The binder covers a helical surface of the YtzH-like protein from Scopulibacillus, where an exposed tyrosine and a methionine lie among charged and polar side chains. It is a nanobody, numbered sequentially along its chain. No affinity measurements support these outcomes, which, like the structures, are computed predictions.

Target sequence: MAFLVLSHQHQMNLIRDIINSHQSDGTARLAEFEQLYRSANSLITQQQANHQLNQTLQSISSYSEQAMNLNTYDGHLQNNKNNFQGWLDTLQ

Starting nanobody: QVQLVESGGGLVRTGGSLRLSCAASGSISNLVGMKWYRQAPGLQREWIATIGLFSGPNYASSVEGRFTGSRENEETVYLYLNNLEPEDTAVYYCEVRVVDEGKNYWGQGTQVTVSS

Each mutant is built from the best design so far and compared with it. Substitutions are always in the nanobody.

What does K35H do in CDR1?

Result: Predicted binding is greatly reduced. The lysine packs and hydrogen-bonds against target N69, whereas the mutant cannot be placed reliably. Histidine may lack the reach.

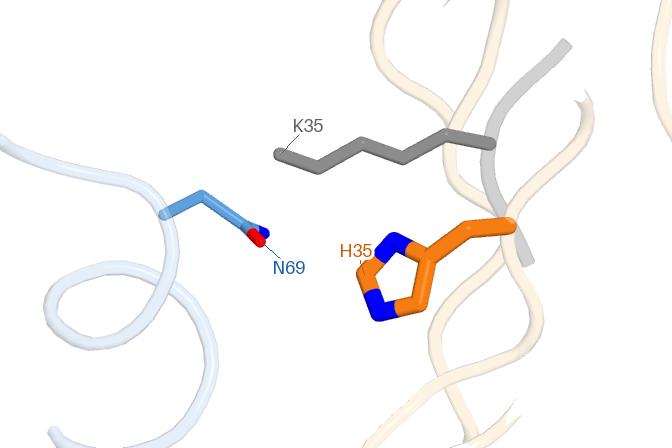
K35H beside target N69, with the old side chain gray, the new one orange and target residues blue. Only one of the repeated predictions is pictured each time, with dashes for its possible hydrogen bonds; the text goes by what most predictions agree on, which may be fewer bonds.

How does N30G, also in CDR1, fare?

Result: It is predicted to be very harmful. The asparagine rests on target Y37 and hydrogen-bonds to target N41. Glycine has no side chain for either job, and no dependable pose emerges.

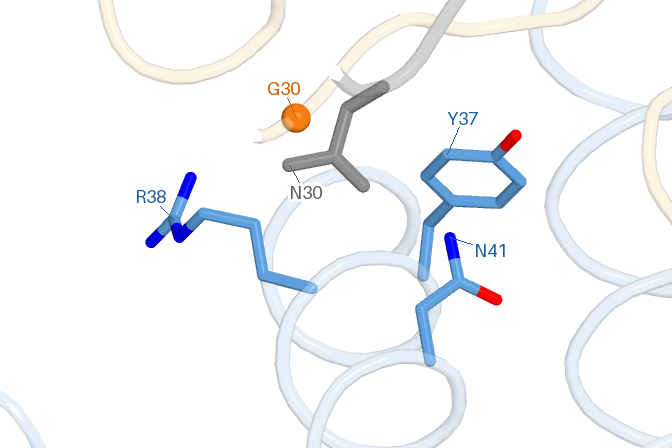
N30G with target Y37, R38 and N41.

What about V32A/R97K, in CDR1 and CDR3?

Result: Predicted binding is improved, and both substitutions are kept. Alanine retains the valine's contact with target Y37 but gives up target M68. Lysine preserves the arginine's salt bridge to target E34 and adds packing on E34 and M68, while binder K35 loses its packing on target N69. The slimmer pair may fit better, but neither can be credited alone.

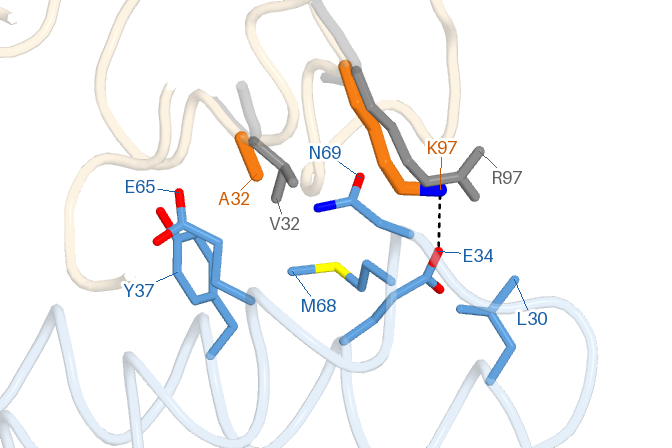
V32A/R97K with target E34, Y37 and M68 among the neighbors.

What follows from G52R in CDR2?

Result: Predicted binding falls sharply, and the pose becomes uncertain. The glycine only grazes target E65. Arginine could in principle pair with that glutamate, but probably has no room here.

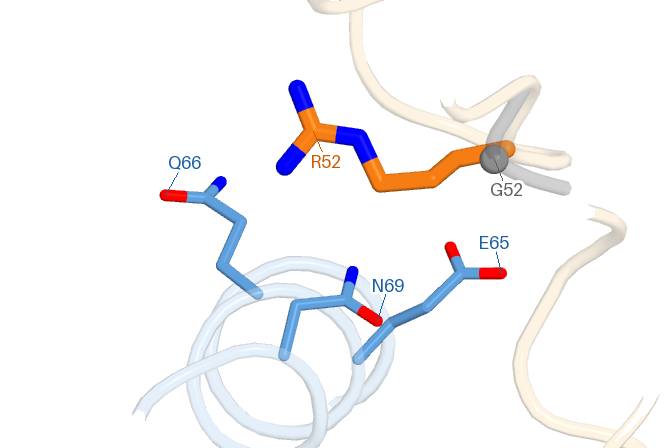
G52R laid onto the earlier pose, near target E65, Q66 and N69.

How does L53W/V99G, spanning CDR2 and CDR3, perform?

Result: The pair is predicted to diminish binding greatly, leaving no trustworthy pose. Binder L53 hydrogen-bonds through its backbone to target E65, and binder V99 packs against target E34, Y37 and M68. Either the tryptophan's bulk or the loss of the valine's packing could be responsible.

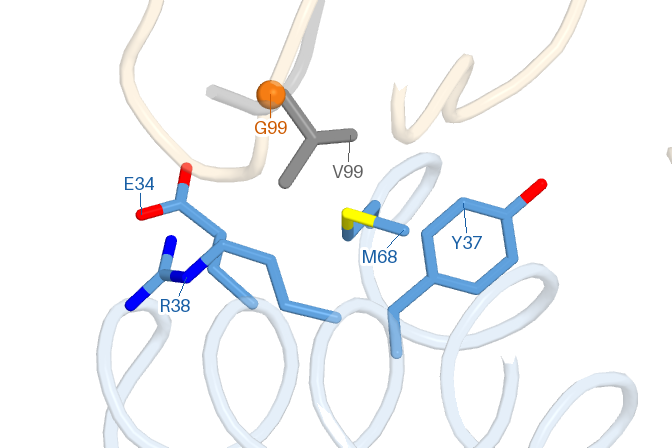
V99G laid onto the earlier pose, with target E34, Y37, R38 and M68.

And L31R/L53P, in CDR1 and CDR2?

Result: This mutant is predicted to be very harmful, and its placement is unresolved. The two leucines make backbone hydrogen bonds, to target Y37 and E65 respectively. Proline lacks a backbone NH and may distort the loop, though the arginine could also be at fault.

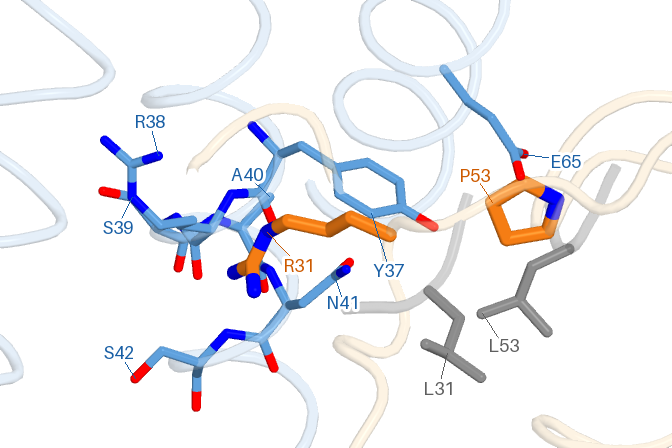
L31R/L53P laid onto the earlier pose, with target residues including Y37, R38 and E65.

What comes of G33H/F54N in the same two loops?

Result: Predicted binding drops steeply, with no reliable pose. Binder G33 just brushes target E65, while binder F54 spreads across target Y37, N41, I44, S61 and S62 and makes backbone hydrogen bonds to S62 and E65. Asparagine probably cannot replace that broad ring, and histidine may crowd the glycine's place; the effects cannot be separated.

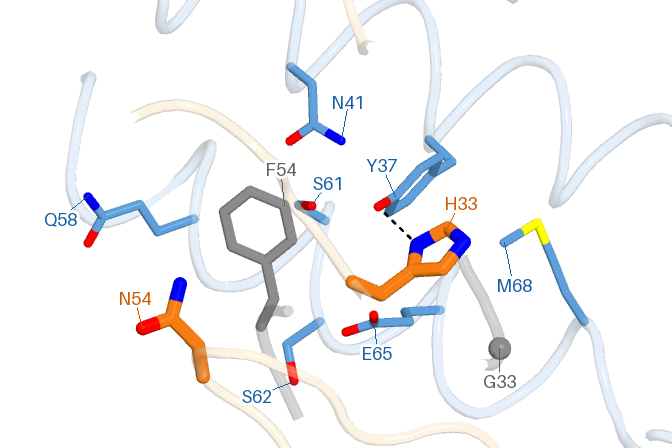
G33H/F54N with target residues including Y37, N41, S62 and E65.

What does L53Q do in CDR2?

Result: It is predicted to boost binding and is carried forward. Glutamine keeps the backbone hydrogen bond to target E65 and also packs against that residue. A flexible polar side chain plausibly suits a charged neighbor better than leucine does.

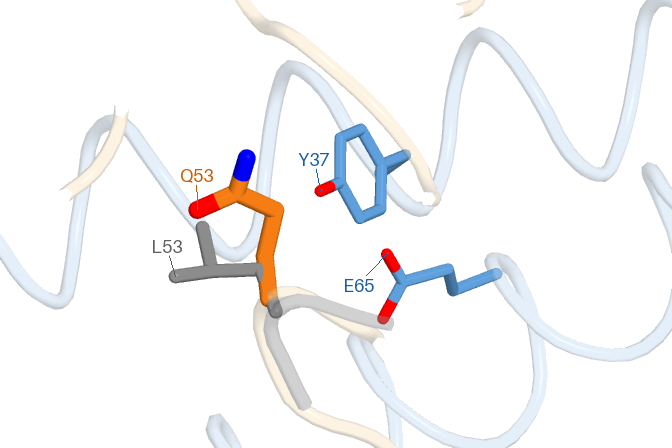
L53Q with target Y37 and E65.

How does K35N fare in CDR1?

Result: Predicted binding is much reduced. Asparagine still hydrogen-bonds to target N69 but does not pack on it. Elsewhere, binder N30 and L31 lose their hydrogen bonds to target N41 and Y37, and binder Q53 stops packing on target E65. Binder F54 gains target T45, and binder D100 forms a backbone hydrogen bond to target E34, bringing two negative charges close. Together with K35H, this suggests that lysine's length or charge helps seat the nanobody.

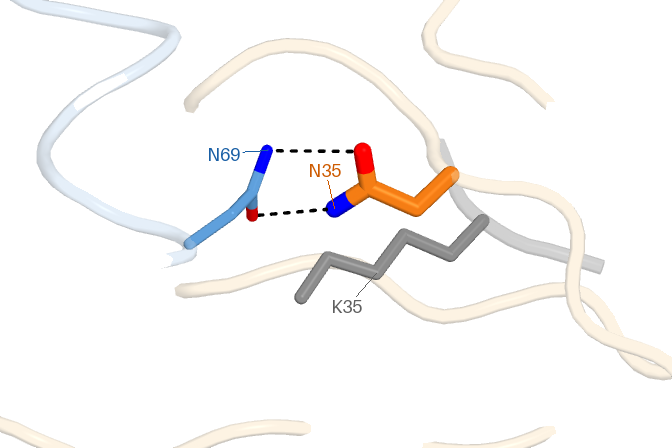
K35N beside target N69.

What about S55Y in CDR2?

Result: The substitution is predicted to be helpful and joins the best design so far. Serine hydrogen-bonds to target E65 through both backbone and side chain, and touches target Q66. Tyrosine gives up those bonds, packs on both residues and hydrogen-bonds to target N69. Its ring probably covers more of the helix while its hydroxyl reaches a new partner.

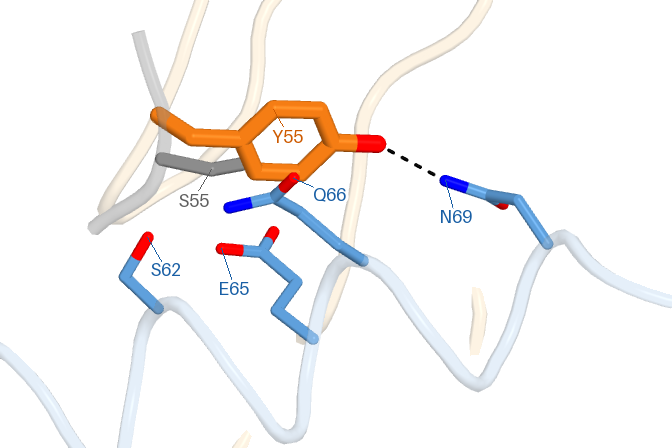
S55Y with target S62, E65, Q66 and N69.

What happens with G33F in CDR1?

Result: Predicted binding is severely reduced, and the model settles on no clear pose. The glycine now makes a backbone hydrogen bond to target E65. A ring probably obstructs this close approach, as the earlier histidine may have done.

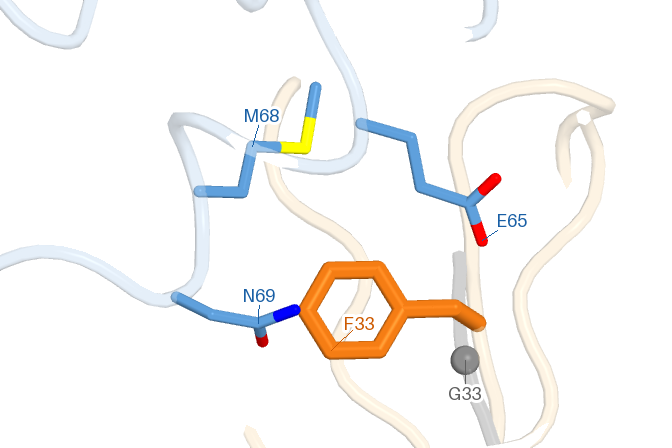
G33F laid onto the earlier pose, near target E65, M68 and N69.

And L31F, in the same loop?

Result: It is predicted to diminish binding greatly. The backbone hydrogen bond to target Y37 survives, so the contacts do not explain the loss.

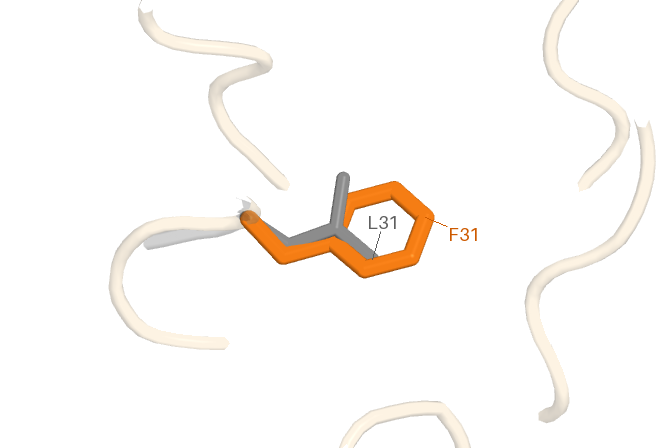
L31F, with no target residue close enough to be drawn.

How does D100T perform in CDR3?

Result: Predicted binding falls a long way. Aspartate and threonine both barely reach target R38, and binder V99 gains packing on that arginine. The contacts offer little explanation, though a longer-range attraction between aspartate and arginine may be lost.

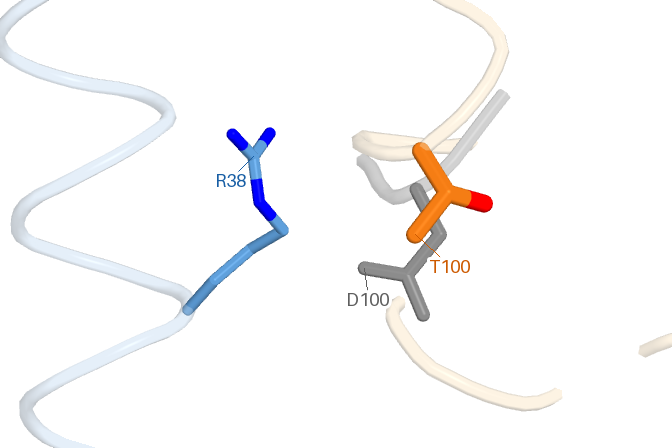
D100T beside target R38.

What does N30D/L31S do in CDR1?

Result: The pair is predicted to be very harmful and yields no convincing pose. Binder N30 now packs on target Y37 and R38 and hydrogen-bonds to target N41, while the backbone of binder L31 bonds to Y37. Aspartate lacks asparagine's hydrogen-bond donor, and serine may support the loop less well; either could matter.

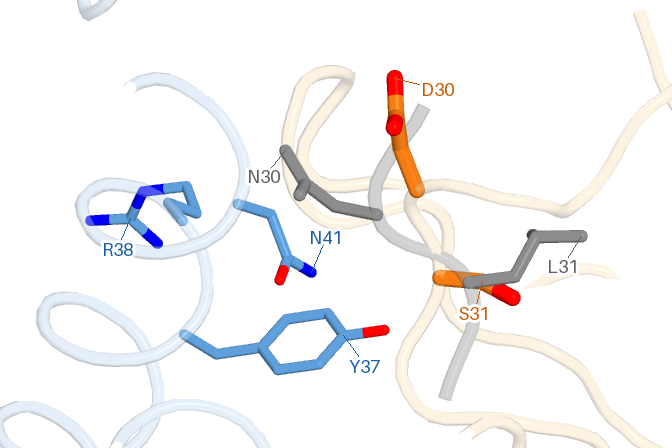
N30D/L31S with target Y37, R38 and N41.

What follows from Y55N in CDR2?

Result: Predicted binding is greatly reduced. Asparagine hydrogen-bonds to target S62, E65 and Q66 and packs on S62 and Q66, but loses the tyrosine's bond to target N69. Binder positions 53 and 55 both stop packing on target E65. As the comparison with serine also suggests, coverage and reach seem worth more here than extra hydrogen bonds.

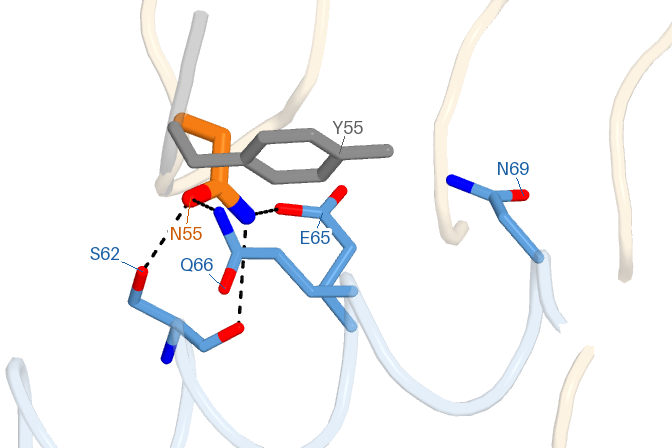
Y55N with target S62, E65, Q66 and N69.

What about D100Y in CDR3?

Result: It is predicted to diminish binding sharply, and the pose is left in doubt. The aspartate's marginal contact with target R38 says little about why. Like threonine, tyrosine removes a negative charge near that arginine.

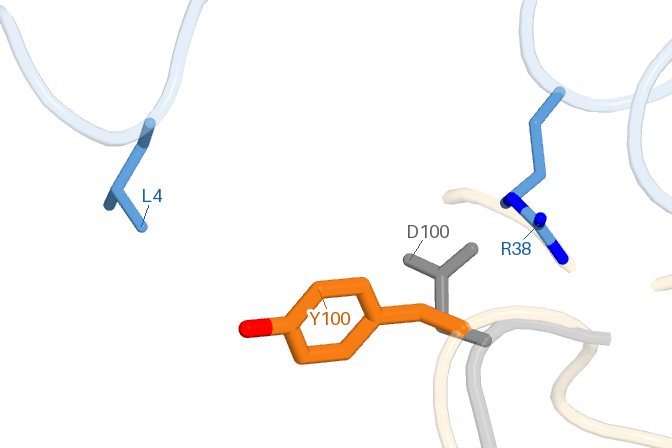
D100Y with target L4 and R38.

How does N30I fare in CDR1?

Result: Predicted binding is much reduced. Isoleucine still packs on target Y37 and R38, and binder F54 gains target I44, but the hydrogen bond to target N41 disappears. Packing alone appears insufficient, so the asparagine's amide probably matters.

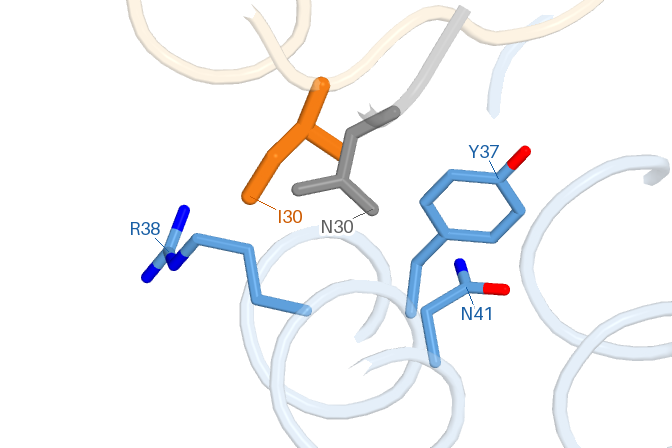
N30I with target Y37, R38 and N41.

What comes of K97R/D100E in CDR3?

Result: Predicted binding is essentially unchanged, and the pair is not adopted. Arginine, like lysine, forms a salt bridge with target E34 and packs on target M68. Glutamate packs on target R38, which aspartate only grazes. Preserving both charges may be why the pair appears harmless, although opposing effects could cancel.

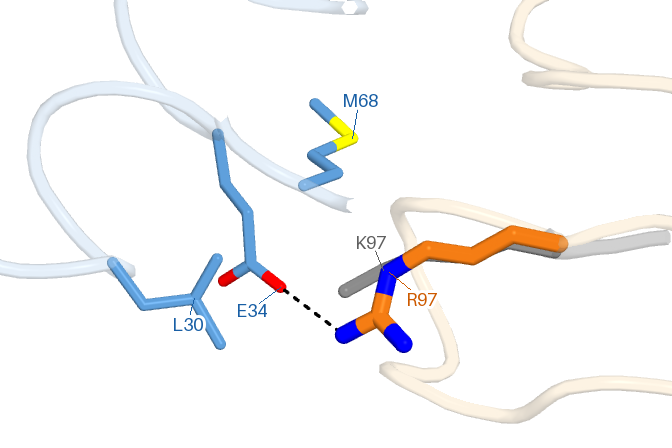
K97R with target L30, E34 and M68.

The best design overall is V32A/L53Q/S55Y/R97K, with a confidently modelled interface and predicted binding far better than at the start.

Final nanobody: QVQLVESGGGLVRTGGSLRLSCAASGSISNLAGMKWYRQAPGLQREWIATIGQFYGPNYASSVEGRFTGSRENEETVYLYLNNLEPEDTAVYYCEVKVVDEGKNYWGQGTQVTVSS

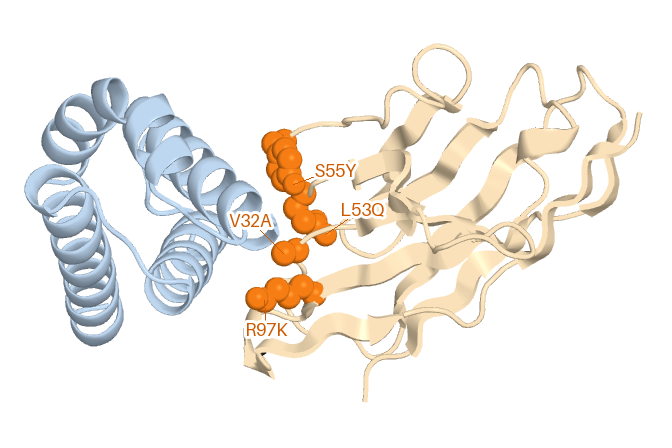
The final complex, with the target pale blue, the binder pale orange and side chains that differ from the start as orange spheres.

For this target, the predictions favor packing around its Y37 and M68, supplied by binder F54, V99, A32 and K97. They favor an amide at binder position 30 for target N41, lysine at 35 for target N69, and a long positive side chain at 97 for target E34. Target E65 is best met by backbone hydrogen bonds from binder positions 33, 53 and 54, with glutamine at 53 and tyrosine at 55 packing against it and the tyrosine reaching N69. Leucine at binder position 31 and an acidic residue at 100 are also preferred, for less certain reasons.

The predictions argue against bulky replacements for binder G33 and G52, shortening K35, and trading Y55 for a small polar residue. Removing the side-chain packing of binder F54 or V99, or putting proline or tryptophan at 53, also looks risky, though those substitutions appear only in pairs.